User: The target is the UPF0235 protein SAMN02745166_02012 from Verrucomicrobiota: MNAENLTQLVVRVTPNARKSEILNWGMDEKGRSVLLLKLGAPPVDGKANTELIQFLAKTLGCSKSQITLLRGEGSRQKVLELPQSAYDKLPAVK

The starting design is a minibinder of 94 residues: FEGMSEKELEREIKKLLREVKRWRREIKKMAKNLSNQMYKNRLLNYGEALGETEVELFKAKSPESKANLAQMAQNILRLAKNLMKLIAKEQASQ

Modelled complex:
């Protein structure tokens, strides 16, 4: 078992895009930084969640198994856990 | 969980929820006296995520939503168990 440094990433997804892409950082109602992104997947039956994980793994250079959805299964705002090294590849929070 | 009949799904969810309840108690016990703040925060976050998933499973209407939530809970439970095992190993090495 690897005790990698893991961190949380809060995202807000817009499904039904032509392709998945990271847009920008925003802020939620609690003042947390939220990564805004579009998903090239419909918002049904976990397909958006599957695409989210695949897209982030590919974009950030880690495996899908290193990214876990912790909250927000059926919600646009989701909380994920992923390696700090993958997180650090995201644009800087403003 | 995907692909099960509705009756099979309900049976497996009941089993899962009993495990979730048990392991949330184990999470609290281990976190209570844990000095490593990073491990403590991760464990408590897993416990909270499992609790939210329990609530969402109770509210879920469709078999597909139930299956997705059950899978999410199982993934989180696996992460929590793995972390608890690692923590126990490290404490035994001191």

How does it sit on the target?

Model: Its second and third helices lie against the target's strands and nearby loops. From helix 2, R42 rests on target L6, Y46 hydrogen bonds to target E81, and E48 and E52 form salt bridges with target R71. From helix 3, N68, L69 and M72 gather around target E73, while M72, I76 and L79 cover the target's strand residues L69, L70 and T68. Binder E64 lies against target D45, another negative charge.

All structures and outcomes here are predictions from a model, and none has been checked by experiment.

User: In the first round, does the binder bind the target better with A to D at position 49 and E to D at position 56?

Model: No, it is predicted to bind far worse. On helix 2, A49 only grazes target L70 and R71, and E56 grazes target E73. With both mutations, the model finds no reliable placement for the binder. A charged group beside the hydrophobic target L70 may be costly, though the two changes cannot be separated. The starting design remains the incumbent, the best so far on which each round builds.

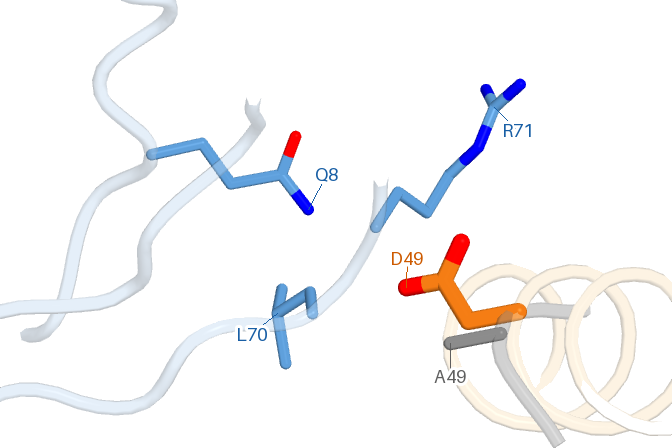
A to D at position 49, with the old side chain gray, the new one orange, and target Q8, L70 and R71 blue. Dashes in these pictures mark polar contacts in a single prediction; the text follows the consensus of the predictions, so the two can differ.

User: Does Y to F at position 46 strengthen how the binder holds onto the target?

Model: No, predicted binding gets much weaker. Y46 on helix 2 both leans on target E81 and hydrogen bonds to it. Phenylalanine keeps the ring but lacks the hydroxyl, and the binder's placement becomes uncertain, which suggests that this bond helps anchor it.

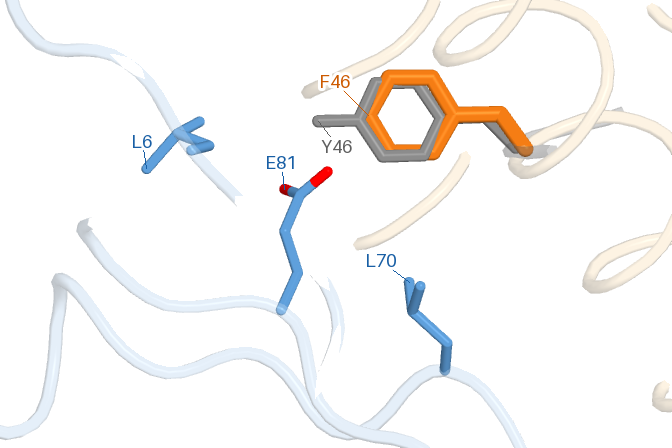
Y to F at position 46, with target L6, L70 and E81.

User: Is the variant with Y to L at position 46 going to bind worse?

Model: Yes, far worse in the prediction. Leucine is shorter and cannot hydrogen bond to target E81, and again no dependable complex emerges. Hydrophobic bulk alone seems insufficient here.

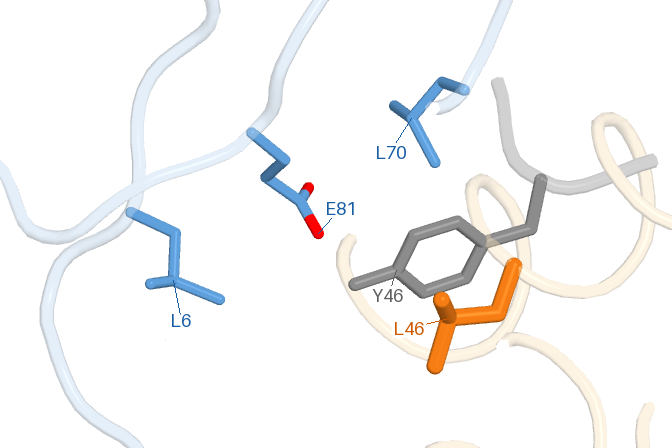
Y to L at position 46, with target L6, L70 and E81.

User: How would binding shift with A to F at position 49 and E to K at position 64?

Model: It is predicted to strengthen. Where alanine hardly reaches the target, F49 lies against its Q8, L70 and R71. On helix 3, K64 keeps the contact with target D45 while removing the pairing of like charges. Fuller packing, less repulsion or both could explain the gain, which comes even though binder E48 loses its salt bridge to target R71 and binder E52 no longer packs against that residue. Both mutations enter the incumbent.

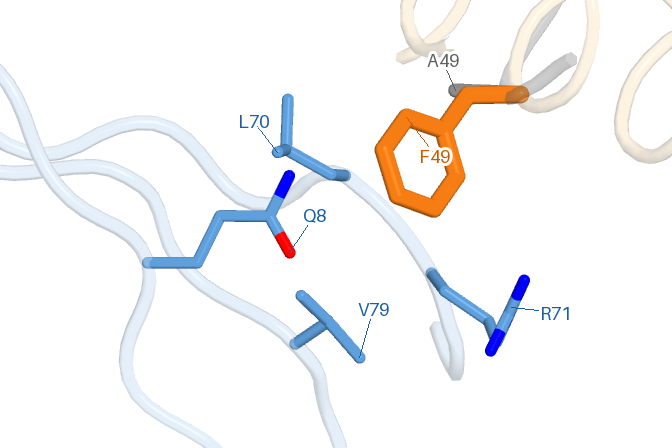
A to F at position 49, with target Q8, L70, R71 and V79.

User: Does the binder do better with N to F at position 68 and L to F at position 79?

Model: No, computed binding is far worse. On helix 3, N68 hydrogen bonds to target E73 and L79 rests on target T68. With two phenylalanines, the binder cannot be placed with confidence. The missing polar group or crowding by either ring could be responsible.

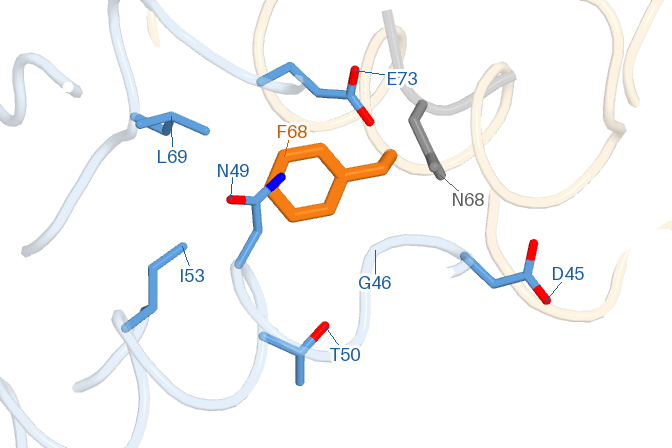
N to F at position 68, with target residues including D45, G46 and E73.

User: Do F to D at position 49 and E to D at position 52 strengthen the hold?

Model: No, it is expected to get much weaker. The binder gives up the ring covering target Q8, L70 and R71 and shortens the acid that pairs with R71, leaving no convincing bound arrangement. Both variants with D49 fare badly, hinting that this spot prefers a nonpolar side chain, although each has a second mutation.

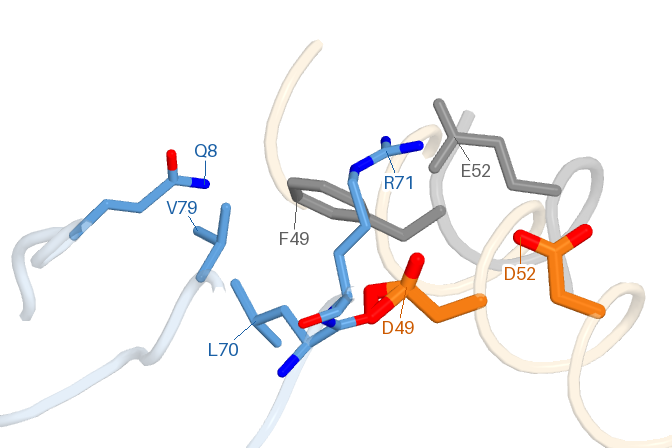
F to D at position 49 and E to D at position 52, with target Q8, L70, R71 and V79.

User: Is the variant with N to H at position 68 and L to K at position 86 going to bind worse?

Model: Yes, the model has it far worse. H68 keeps the hydrogen bond to target E73 and also reaches target D45. Farther along helix 3, L86 sits against target A3, which lysine only brushes. Losing that small hydrophobic contact may matter, but the contacts do not clearly account for so large a drop.

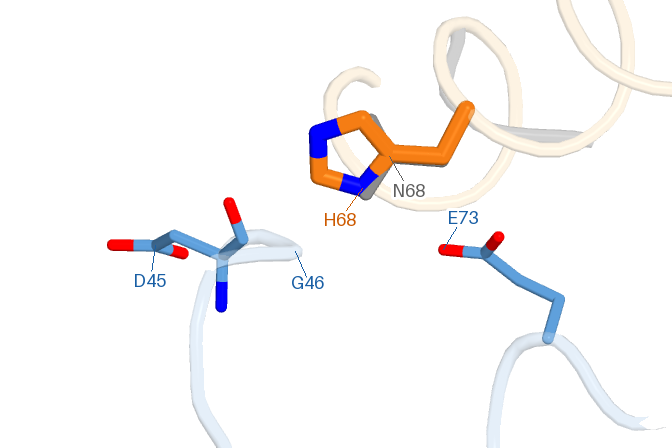
N to H at position 68, with target D45, G46 and E73.

User: How would binding shift if the binder took on F to I at position 49 and N to R at position 68?

Model: The prediction is that it weakens. I49 still meets target L70 and R71 but misses Q8. R68 forms a salt bridge with target E73 and lies on target D45 and G46, while binder K64 loses its contact with D45. Elsewhere, binder E48 regains its bridge to target R71, and target E4 picks up packing from binder L86 and a nearby like charge from E90. The added salt bridges apparently do not make up for the other changes.

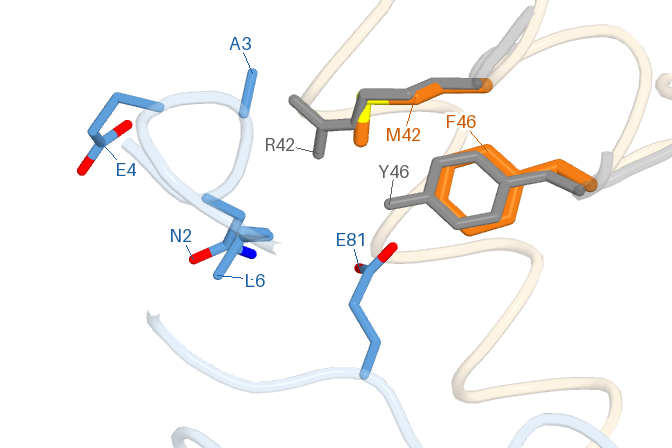
R to M at position 42 and Y to F at position 46, laid onto the earlier design's pose, with target A3, E4, L6 and E81.

User: One round comes between those two. On the same incumbent, does the binder bind better with R to M at position 42 and Y to F at position 46?

Model: No, it is predicted to bind far worse, a larger drop than with I49 and R68. In the incumbent, R42 on helix 2 only skims target A3, E4 and L6, whereas Y46 hydrogen bonds to target E81. The variant has no reliable placement. The missing hydroxyl is a plausible cause, given its earlier effect alone, but methionine's share is unknown. Neither pair of mutations is carried forward.

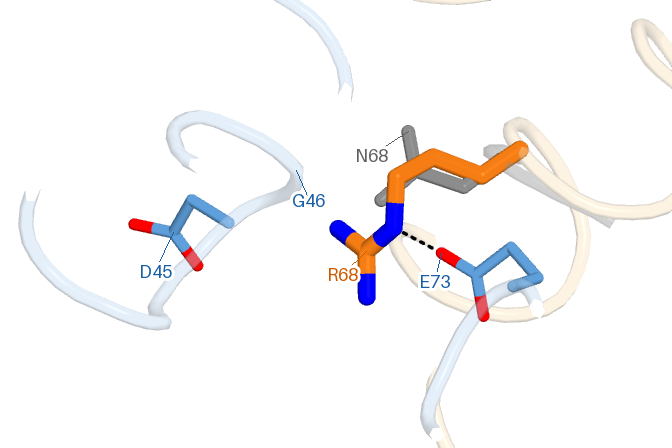
N to R at position 68, from the variant that also has I49, with target D45, G46 and E73.

User: Do E to Q at position 52 and N to M at position 68 strengthen the hold on the target?

Model: No, modelled binding gets much weaker. Q52 touches target R71 but has no charge for a salt bridge. M68 spreads over target D45, G46 and E73 without asparagine's hydrogen bond. Both trade a polar interaction for simple packing, which probably suits these charged partners poorly.

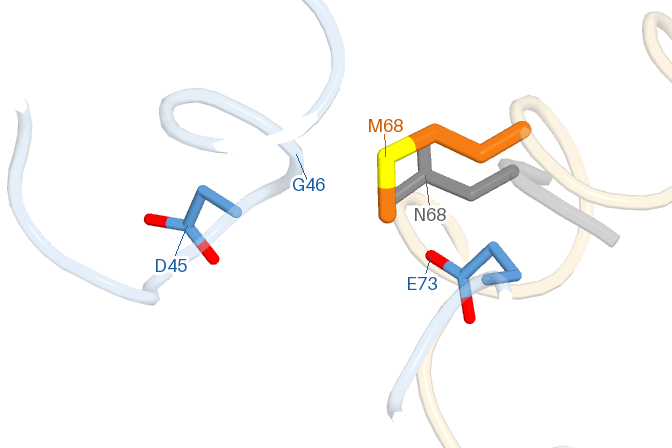
N to M at position 68, with target D45, G46 and E73.

User: With F49 and K64 in place, is Y to F at position 46 alone going to bind worse?

Model: Yes, predicted binding is far worse. The binder can be placed this time, but F46 loses the hydrogen bond to target E81 and only grazes it and target L70. Binder R42 gains a salt bridge to E81, apparently a poor substitute for the tyrosine's bond.

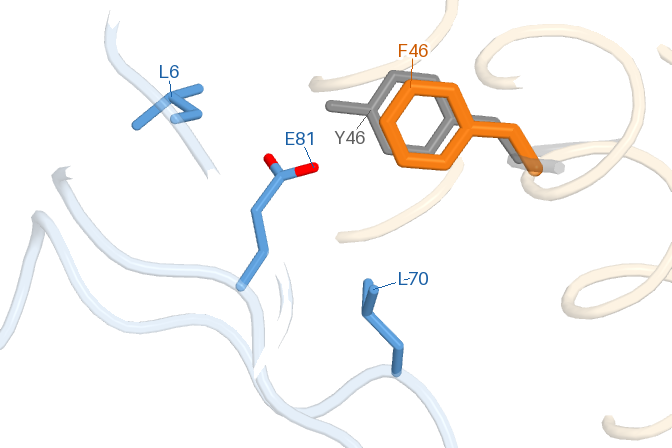
Y to F at position 46, with target L6, L70 and E81.

User: How would binding shift with L to R at position 69 and L to Y at position 83?

Model: It is expected to weaken greatly. On helix 3, R69 keeps leucine's contact with target E73 and adds a salt bridge, and Y83 presses on target A3, which L83 scarcely reaches. However, the binder as a whole shifts, so the larger side chains may not fit the original arrangement.

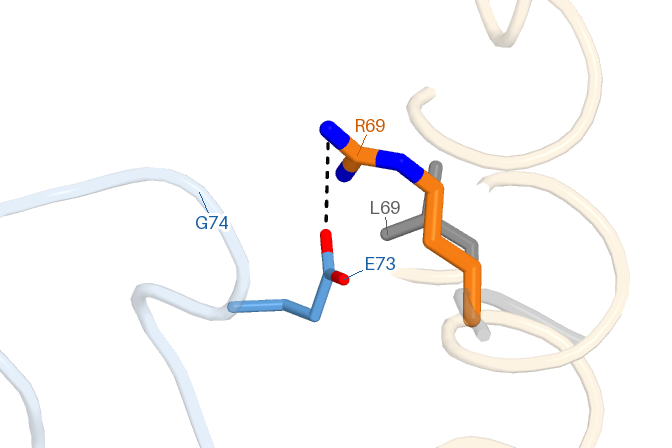
L to R at position 69, with target E73 and G74.

User: Does the binder bind better with N to E at position 45 and T to R at position 53?

Model: Yes, it is predicted to bind better. On helix 2, E45 turns a glancing contact with target Q8 into a hydrogen bond. T53 has no consistent target contact, but the longer arginine hydrogen bonds to the backbone of target L70. Either new bond may contribute, and both mutations join the incumbent.

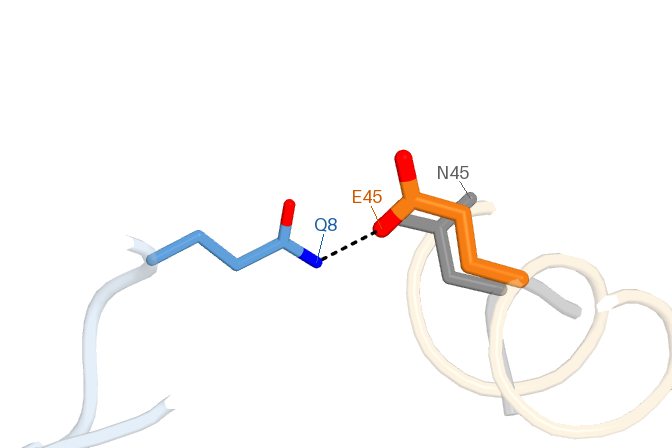
N to E at position 45, with target Q8.

User: Does W to Y at position 23 strengthen the hold?

Model: No, computed binding stays roughly where it is. This position is on helix 1, and neither ring makes lasting contact with the target. Binder R42 gains a hydrogen bond to the backbone of target L6 without evident benefit, so the incumbent keeps W23.

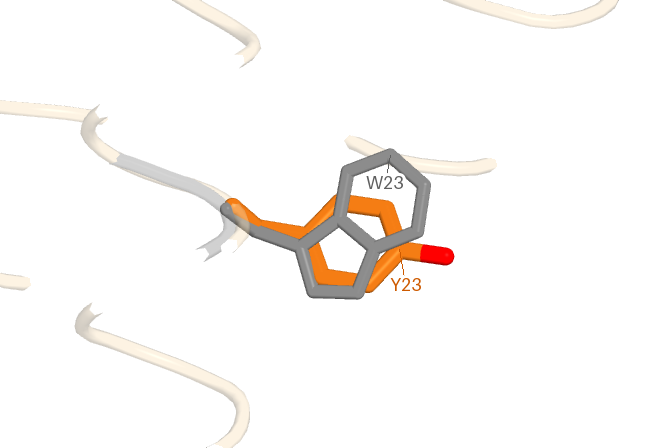
W to Y at position 23, with no target residue close enough to draw.

User: Is the variant with E to D at position 52 and K to Q at position 64 going to bind worse?

Model: Yes, far worse in the model. D52 still bridges to target R71 and Q64 still rests on target D45, so the contacts do not explain it. A shorter acid may pair less comfortably, or the positive charge near D45 may be missed.

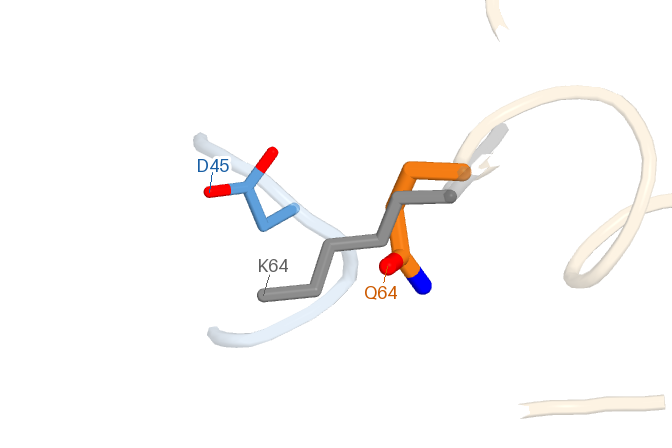
K to Q at position 64, with target D45.

User: How would binding shift with E to Q at position 48?

Model: It is predicted to stay about the same. In the incumbent, E48 on helix 2 only brushes target R71, and glutamine does likewise, so this charge seems dispensable. The mutation is not kept.

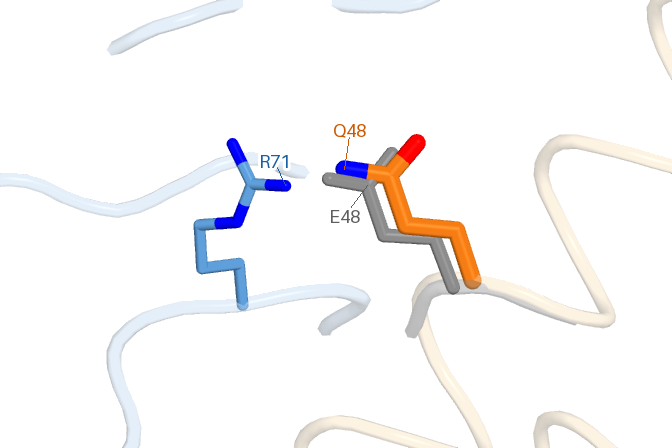
E to Q at position 48, with target R71.

User: Does the binder bind better with S to K at position 65?

Model: Yes, predicted binding improves, and K65 enters the incumbent. S65 on helix 3 has no persistent target contact, and lysine only just reaches target E73. That light touch explains little, though longer-range attraction to the acidic loop residues is plausible.

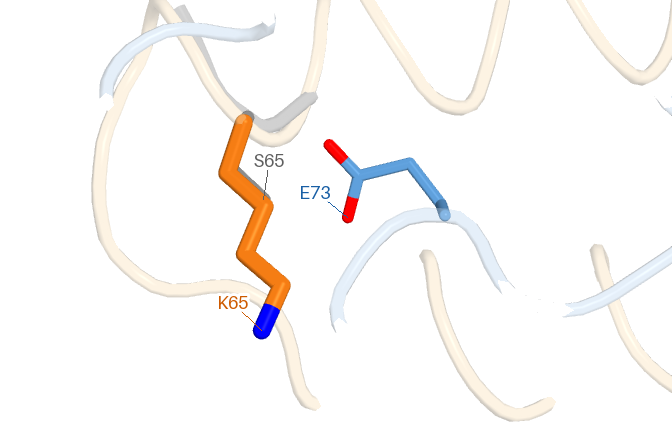
S to K at position 65, with target E73.

User: Which design is best overall?

Model: It carries E45, F49, R53, K64 and K65: FEGMSEKELEREIKKLLREVKRWRREIKKMAKNLSNQMYKNRLLEYGEFLGEREVELFKAKSPKKKANLAQMAQNILRLAKNLMKLIAKEQASQ

It is predicted to bind far better than the start, with a confidently modelled interface.

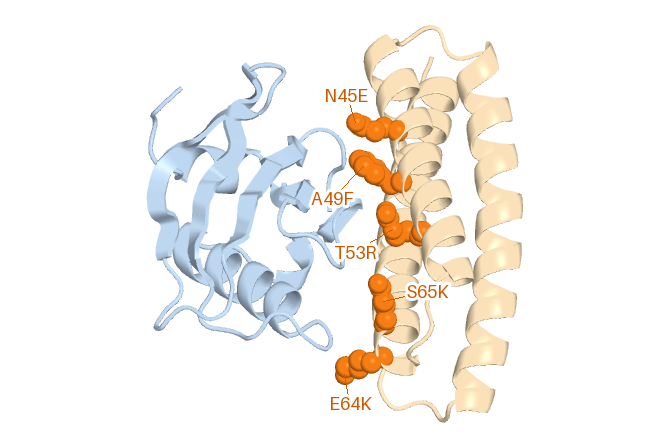
The whole final complex, with the target pale blue, the binder pale orange and side chains that differ from the start as orange spheres.

User: What does this target want from a binder?

Model: On helix 2, the predictions most clearly favor tyrosine at 46, with its hydroxyl on target E81. They also favor a large nonpolar ring at 49 over target L70 and R71, glutamate at 52 paired with R71, and long polar side chains at 45 and 53 reaching target Q8 and the L70 backbone, though that evidence comes from paired mutations.

On helix 3, they favor lysines at 64 and 65, near target D45 and E73, with only K65 tested alone. Binder L69, M72, I76 and L79 supply hydrophobic packing in both the starting and final designs. Asparagine is the safest choice at 68, since every replacement loses ground, always alongside another mutation.

The predictions argue against removing the hydroxyl at 46 and, less directly, against aspartate at 49, shortening or neutralizing E52, and adding bulk along helix 3's existing contacts, even when that creates a salt bridge.